User: The target is an LppA-like lipoprotein from Frigoribacterium.

Target sequence: MRADRAARAATLAVVAVTSLGGCSTVGLSNSTSATPVVSQQTLAEIKPVVKGIEQEVAAFVPLDLVAGEVYSAGGSISDCAPGAVSWGSHTAVPVSRPPDLDELTAELRARWSRAGDFEVDLTEGSTQEPRLILRSPVLGDYYVEMIEESLQVASFSTCFAYDEERDGYAWEIFAE

Starting minibinder: MIKYLENPEMLLLYKQNPDFQKEFKEIMEKGDEDEEKQKKKMEKLLKKYRDKMTPKQRIDAHFFKMLLFGR

In silico complex, binder last:
Amino acid sequence: MRADRAARAATLAVVAVTSLGGCSTVGLSNSTSATPVVSQQTLAEIKPVVKGIEQEVAAFVPLDLVAGEVYSAGGSISDCAPGAVSWGSHTAVPVSRPPDLDELTAELRARWSRAGDFEVDLTEGSTQEPRLILRSPVLGDYYVEMIEESLQVASFSTCFAYDEERDGYAWEIFAE
Amino acid sequence: MIKYLENPEMLLLYKQNPDFQKEFKEIMEKGDEDEEKQKKKMEKLLKKYRDKMTPKQRIDAHFFKMLLFGR
């Protein structure tokens, strides 16, 4: 049930907010024959790659639709496998009207230098609004959808091996 | 306390709004054993502060929902 979400609920929001020394990990039994690939990149190496791709995608919003200052924010980590996390961040482009995601997808396929690295899925998100998903096992997943009159690109890195001493504690990463 | 903070809007407000945090703690500290009354107080608390969230804060809350509970 929670193998691919094992650290999400227990380790990120509540533990980081209410108890800085506390560590709550779910004991997972899962060595499977289809073990997920875990990148050996560091958090410092992953952040600029993810933010760069995120901003490349956000730049495809037609300029005539841009209605305000682009909001870009760092994020945090979430568990994705034993000893491994994913880094997430997001950028939001205020728009005067929702961009047509079919047209955005066509422009990405035609002109985005990374188009060949990503599988493209245009579907409905949890809010039943149109959602574009760009998936790469090595470059991460990028979710494009309307939130609060902005087009948000929410980015999630590939799963990478996490080391608290090397990469920093979750509460320090969140506070950034 | 933890169950209410699994809601990303509640969590964001708890972290960023001192008045919300104070009212949240007061509800939890009364020791009301009636879960339905406590739940309704929390629903009213969230409603009171939700209209005060900025668009950026609501965008952040949506991102944290994706990060915490799946995409």
């Amino acid at each position: 049930m929670r193998a691919d979400r094992a650290a999400r609920a227990a380790t990120l929001a509540v533990v980081a907010v209410t108890s800085l020394g506390g560590c709550s990990t779910v004991g997972l039994s899962n060595s499977t024959s289809a073990t997920p690939v875990v990148s050996q990149q560091t958090l410092a190496e992953i952040k600029p790659v993810v933010k760069g791709i995120e901003q490349e995608v956000a730049a495809f919003v037609p300029l005539d639709l841009v209605a305000g200052e682009v909001y870009s924010a760092g994020g945090s980590i979430s568990d994705c496998a034993p000893g491994a996390v994913s880094w997430g961040s997001h950028t939001a482009v205020p728009v005067s009207r929702p961009p047509d995601l079919d047209e955005l997808t066509a422009e990405l396929r035609a002109r985005w230098s990374r188009a060949g690295d990503f599988e493209v899925d245009l579907t409905e998100g949890s809010t039943q609004e149109p959602r574009l998903i760009l998936r790469s096992p090595v470059l991460g997943d990028y979710y494009v959808e309307m939130i609060e009159e902005s087009l948000q690109v929410a980015s999630f890195s590939t799963c990478f091996a996490y080391d608290e001493e090397r990469d920093g504690y979750a509460w320090e990463i969140f506070a950034e | 306390m933890i169950k209410y903070l699994e809601n990303p809007e509640m969590l964001l407000l708890y972290k960023q709004n001192p008045d919300f945090q104070k009212e949240f703690k007061e509800i939890m500290e009364k020791g009301d054993e009636d879960e339905e009354k406590q739940k309704k107080k929390m629903e009213k608390l969230l409603k009171k502060y939700r209209d005060k969230m900025t668009p950026k804060q609501r965008i952040d809350a949506h991102f944290f929902k994706m990060l915490l509970f799946g995409r």

Expert: All structures and changes in binding discussed here come from computation, not from measurement.

User: What do Ile59Val and Arg71Pro do to the binder?

Expert: They are predicted to strengthen binding, and the mutant becomes the working design. Val59 keeps a backbone hydrogen bond to target Gln152 and packs against it instead of Ala92, Ile147 and Glu148. Pro71 rests on target Tyr143 and Phe156 as arginine did, suggesting that these rings need no positive charge. The binder also shifts, bringing its Tyr14 against target Phe174, so neither substitution can take the credit alone.

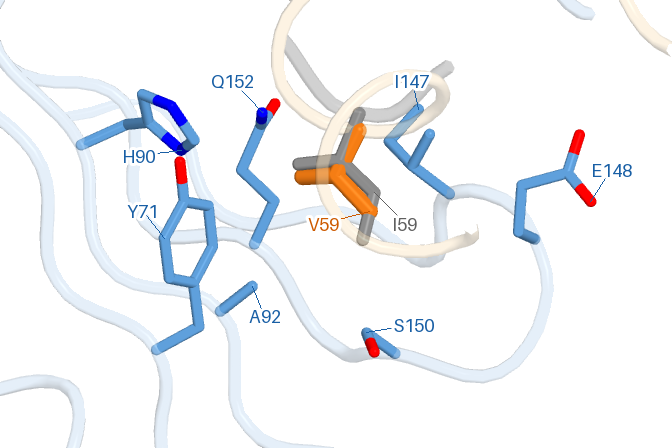
Ile59Val near target Ala92, Ile147 and Gln152, with the old side chain gray, the new one orange and target residues blue. Here and below, any dashes link polar atoms that lie close in one sampled model; the text goes by what most predictions agree on, which may be fewer bonds.

User: What about Lys3Arg, Leu5Phe and Met10Leu?

Expert: This mutant scores above the working design and replaces it. In the binder's first strand, Arg3 retains lysine's salt bridge to target Asp79 and packing on Ile77, while adding backbone pairing with Ile77 and contact with Val85. Phe5, in the following loop, meets target Ile173 as leucine did, and neither residue at 10 makes lasting contact. Better strand pairing may help, though these substitutions are not separated.

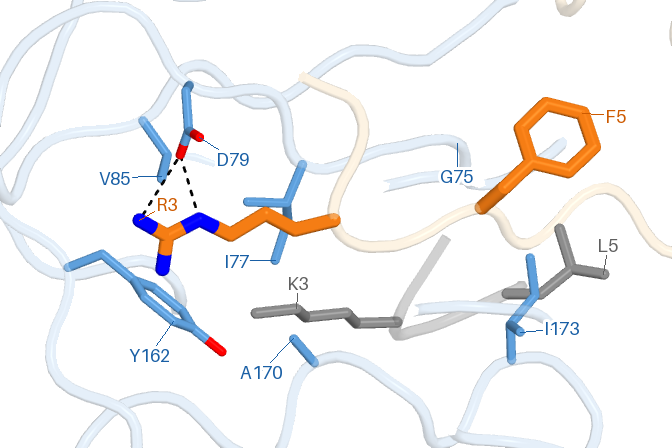
Lys3Arg and Leu5Phe, overlaid near target Ile77, Asp79 and Ile173.

User: And Leu46Tyr?

Expert: Predicted binding is much weaker, so Leu46 stays. Neither side chain at this third-helix position holds contact with the target, yet the binder adopts a different pose. The contacts don't explain it; perhaps the larger, more polar ring disturbs the binder's own packing.

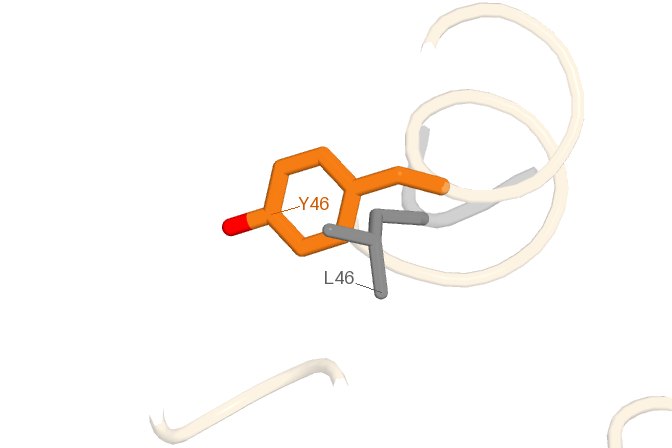
Leu46Tyr overlaid, with no target residue near enough to draw.

User: How do Glu6Asp and Leu11Ser fare?

Expert: The pair is predicted to strengthen binding and is carried forward. Asp6 preserves the loop's backbone hydrogen bond with target Gly75, and Ser11 grazes Phe174 where leucine grazed Ile173. As the pose adjusts, binder Ile2, Tyr4 and Phe5 gain packing on target Ile173, Gly75 and Phe174, respectively. The benefit may come from reseating these neighbors.

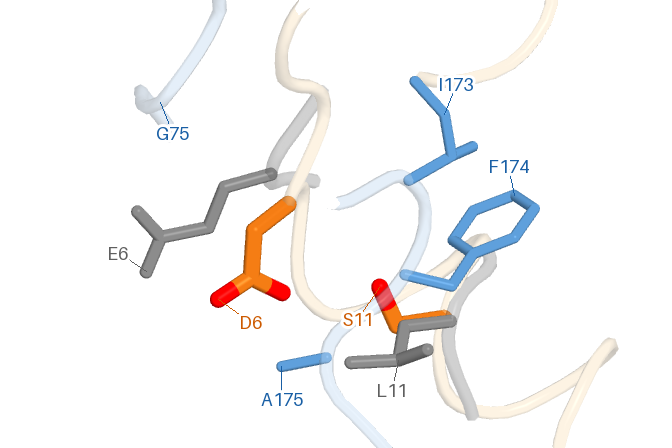
Glu6Asp and Leu11Ser beside target Gly75, Ile173 and Phe174.

User: What happens with Ile2Val?

Expert: It scores below the working design and is dropped. Ile2 packs on target Ile173, whereas valine, one carbon smaller, only brushes Ile77 and Ser78. The binder moves, and its Tyr4, Asn7 and Glu9 lose contacts with target Ser76, His90 and Tyr71. The longer side chain plausibly helps position the strand.

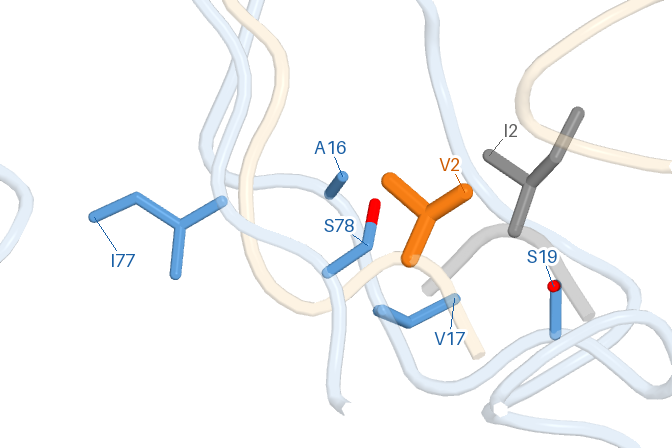
Ile2Val overlaid near target Val17, Ile77 and Ser78.

User: And Asn7Asp?

Expert: Binding is predicted to strengthen, making this the working design. Asn7 hydrogen-bonds to target His90 and the Gly74 backbone; Asp7 gives up those bonds and lies against Ile173. Binder Arg3 gains packing on target Ala170, while Phe5 leaves Ile173. Why this trade is favorable isn't clear from the contacts.

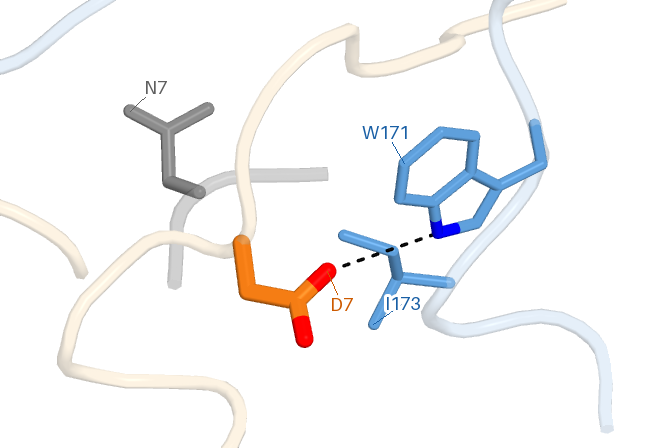
Asn7Asp overlaid beside target Trp171 and Ile173.

User: What of Tyr4Gly, Pro55Glu and Lys65Met?

Expert: Together they are predicted to weaken binding, and none is kept. Gly4 still pairs with the backbone of target Trp171 but lacks tyrosine's packing on Ser76, Ile173 and Phe174. Unlike proline, Glu55 reaches target Glu148 and Glu149, bonding to the latter's backbone but bringing like charges together. Position 65 stays off the interface. Lost ring packing and charge repulsion could both contribute.

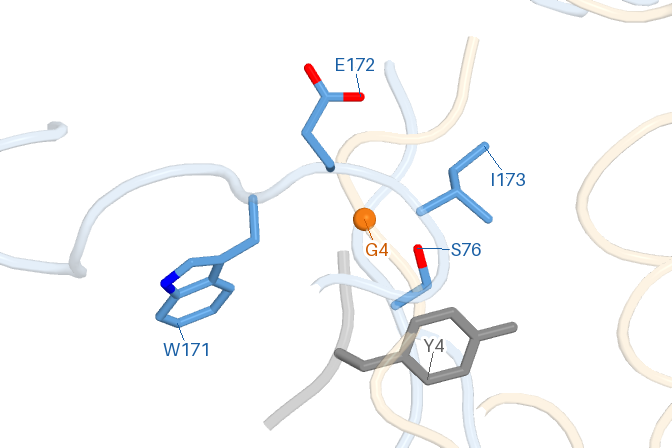
Tyr4Gly overlaid near target Ser76, Trp171 and Ile173.

User: Suppose Ile2Val and Pro55Glu come with Tyr14Leu?

Expert: That mutant scores far below the working design and is discarded. No reliable pose emerges, so its contacts are unknown. It removes first-helix Tyr14, which packs on target Phe174 and Glu176 and hydrogen-bonds to the Phe174 backbone. Leucine has no hydroxyl to offer, but Ile2Val is already unfavorable alone, so the blame is uncertain.

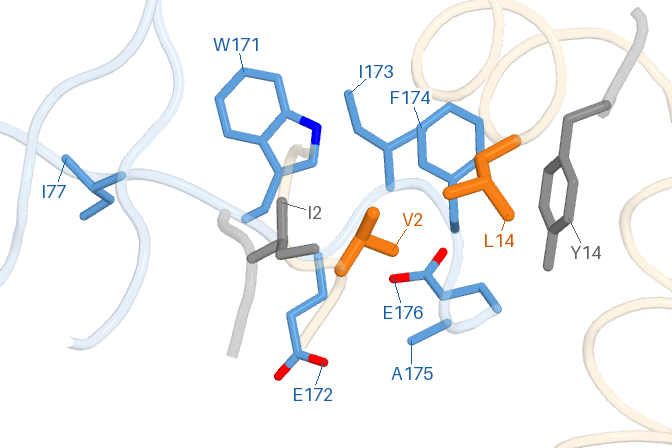
Ile2Val and Tyr14Leu placed on the earlier pose, near target Ile77, Phe174 and Glu176.

User: And Tyr14Leu with Asp60Ser?

Expert: Predicted binding weakens sharply, and both are set aside. Leu14 holds none of tyrosine's contacts. In the fourth helix, Asp60 hydrogen-bonds to target Tyr71 and His90, whereas Ser60 only skims them. A carboxylate suits those polar ring groups, and serine is probably too short to replace it, though its share of the loss is unknown.

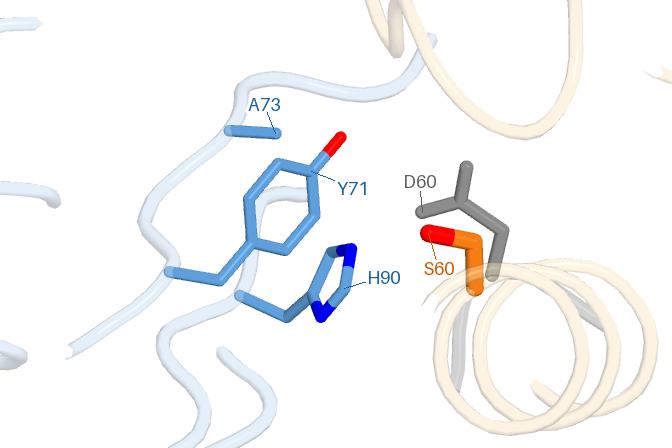
Asp60Ser beside target Tyr71, Ala73 and His90.

User: What about Pro55Glu with Leu67Ala?

Expert: This scores well below the working design, which stands. Glu55 again approaches the acidic Glu148 and Glu149 of the target. Ala67 makes a backbone hydrogen bond to target Ser78 but loses leucine's packing on Phe156, probably leaving that ring less covered. In the shifted pose, binder Arg3 also parts from target Ile77 and Asp79.

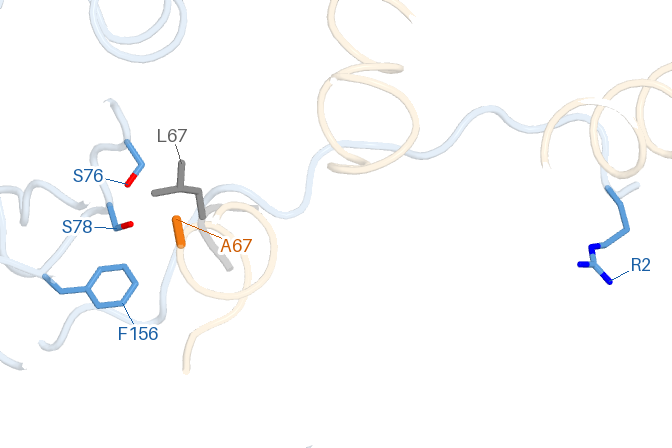
Leu67Ala near target Ser76, Ser78 and Phe156.

User: How about Met1Leu, Tyr4Arg and Glu35Tyr?

Expert: They are predicted to weaken binding greatly and are not adopted. Leu1 loses methionine's contacts with target Asp79 and Glu172. Arg4 trades tyrosine's packing and its pairing with target Trp171 for hydrogen bonds to Ser76 and Asp167, and sits near the likewise positive Lys47. Position 35 makes no lasting contact either way. A charged chain seems a poor substitute for a ring against hydrophobic residues.

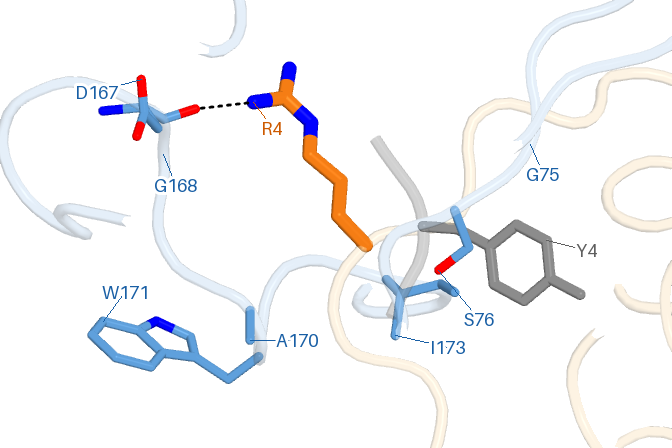
Tyr4Arg among target Ser76, Asp167, Trp171 and Ile173.

User: Next, Met1Asn, Asp6Asn and Leu67Trp?

Expert: The mutant falls far below the working design and is rejected. Asn1 keeps the backbone bond to target Asp79 but loses Glu172, while Asn6 bonds with Gly75 and touches Phe174, where aspartate had only glancing contacts. Trp67 leaves target Phe156 for Ser76, Ile77 and Ser78. Its bulk may crowd the binder's strand, since Arg3 loses its pairing with target Ile77.

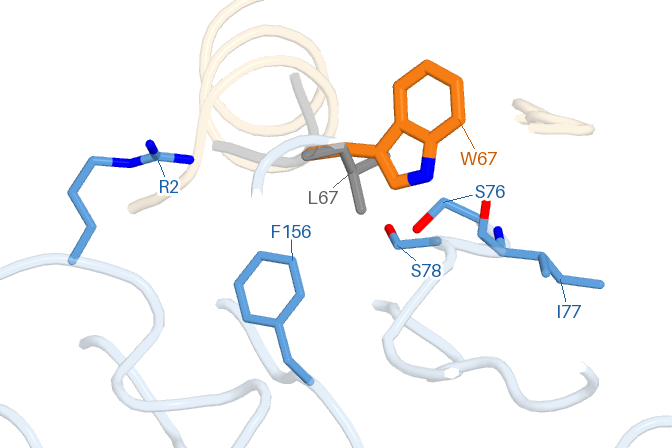
Leu67Trp near target Ser76, Ile77, Ser78 and Phe156.

User: What do Tyr14Leu and Gln21Lys give?

Expert: Much weaker predicted binding, so neither is retained. Leu14 packs on target Ile173 and Phe174 this time, but without tyrosine's hydrogen bond or its contact with Glu176. Lys21 lies on target Phe174, whereas glutamine grazed Glu176. The pose shifts and binder Arg3 comes off target Ile77. Hydrophobic contact alone may not replace what Tyr14 supplies.

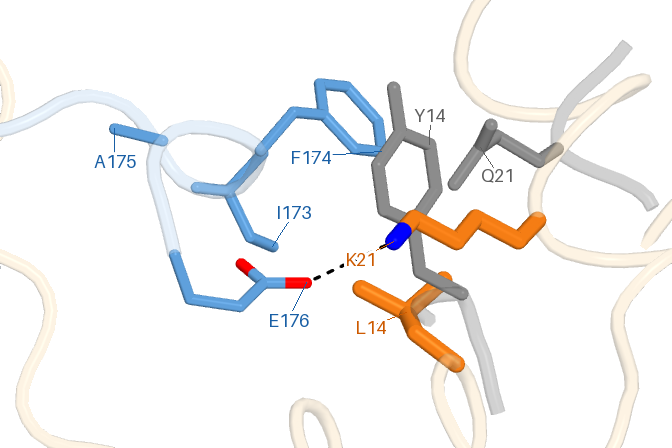
Tyr14Leu and Gln21Lys beside target Ile173, Phe174 and Glu176.

User: And Ile2Val together with Tyr4Gly?

Expert: The combination scores far below the working design and goes no further. Val2 meets target Val17 instead of brushing Ile77, Ser78, Trp171 and Glu172. Gly4 loses the ring's packing and switches its backbone pairing from target Trp171 to Ile77. Trimming both side chains seems to let the strand slip out of place.

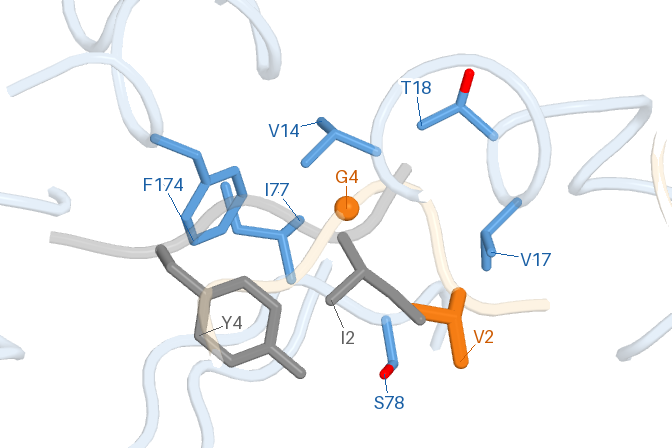
Tyr4Gly and Ile2Val overlaid near target Val17, Ile77 and Phe174.

User: What about Met1Asn and Leu10Tyr?

Expert: A large loss of binding is predicted, leaving the working design unchanged. Asn1 has only faint contacts around target Asp79, without methionine's backbone bond there or packing on Glu172. Leu10, by now resting on target Phe174, gives way to a tyrosine that merely grazes Ile173. Either lost contact could account for the drop.

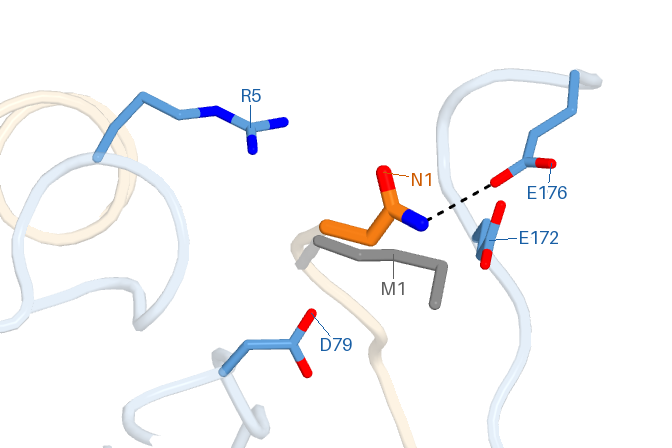
Met1Asn near target Asp79 and Glu172.

User: How does Tyr4Arg do alongside Leu68Gly?

Expert: It scores far below the working design, and both substitutions are dropped. The predicted placement is too uncertain to assign new contacts. Tyr4's ring is no longer available for target Ile173 and Phe174. Leu68 has no regular target contact, but glycine could destabilize the fourth helix.

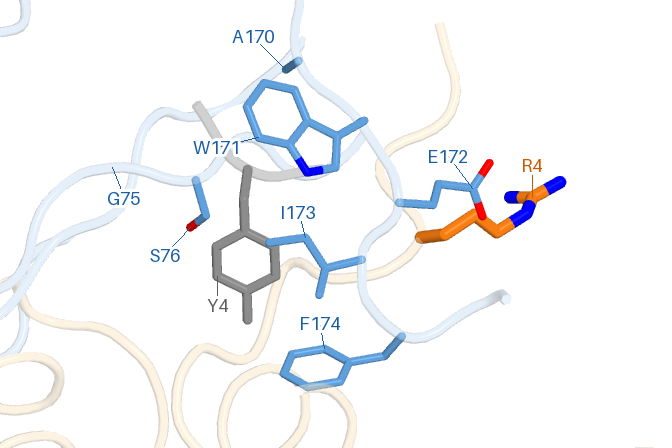
Tyr4Arg placed on the earlier pose, near target Ser76, Trp171 and Ile173.

User: And Ser11Ile with Leu68Ser?

Expert: These are predicted to weaken binding severely and are left behind, with no dependable pose to inspect. Ser11 only brushes target Ile173 and Phe174, and Leu68 lacks lasting target contacts, so the old interface explains little. Isoleucine might crowd the target, or Leu68 might support the binder's fold.

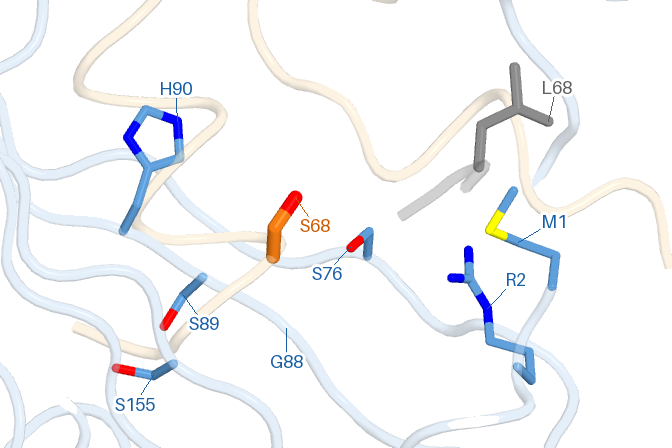
Leu68Ser placed on the earlier pose, near target Ser76, Gly88 and His90.

User: What about Phe5Ile and Phe63Asp?

Expert: The mutant scores far below the working design and is not kept; its pose is unresolved. Phe5 now nestles among target Leu43, Ile77, Tyr162 and residues 168 to 170, while Phe63 covers Gly88, Ser89, His90, Ala154 and Phe156. Isoleucine probably fills the first site less well, and aspartate would put a charge on a largely nonpolar surface.

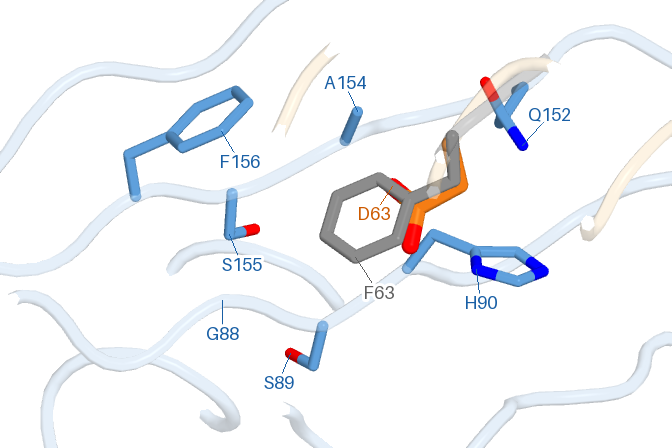
Phe63Asp beside target Gly88, His90, Ala154 and Phe156.

User: Which design comes out best overall?

Expert: The one carrying Lys3Arg, Leu5Phe, Glu6Asp, Asn7Asp, Met10Leu, Leu11Ser, Ile59Val and Arg71Pro. It scores far above the start, and its interface is predicted with confidence.

Final sequence: MIRYFDDPELSLLYKQNPDFQKEFKEIMEKGDEDEEKQKKKMEKLLKKYRDKMTPKQRVDAHFFKMLLFGP

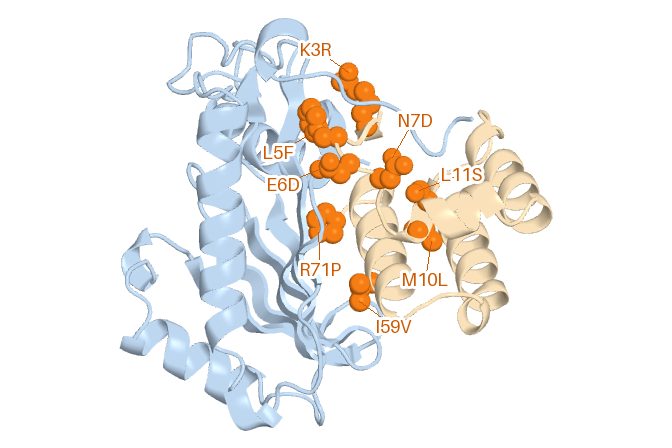
The final complex, with the target pale blue, the binder pale orange and side chains that differ from the start as orange spheres.

User: So what does this target want from a binder?

Expert: The predictions favor a short strand paired with target Ile77 and Trp171. Binder Arg3 supplies a positive charge for target Asp79, Tyr4 a ring for Ile173 and Phe174, and Phe5 a large hydrophobic group near Leu43 and Tyr162. Binder Leu10 and Tyr14 also pack on target Phe174, with the tyrosine adding a hydrogen bond. Met1, Ile2 and Asp7 are preferred over the alternatives tried.

Along the fourth helix, the models favor hydrophobic side chains at binder 59, 63, 66 and 67, covering the target from Ala92 and Ile147 to Tyr143 and Phe156. Polar partners complete the fit: binder Asp60 for target Tyr71 and His90, His62 for Glu145, and Arg58 for Glu148.

The predictions argue against removing the binder's interface rings, placing an acid at 55 near target Glu149, or making Leu67 much smaller or larger. Even binder Leu46 and Leu68, which lack lasting target contacts, appear best left alone. Most of these preferences are inferred from combined substitutions, so each position's individual contribution remains uncertain.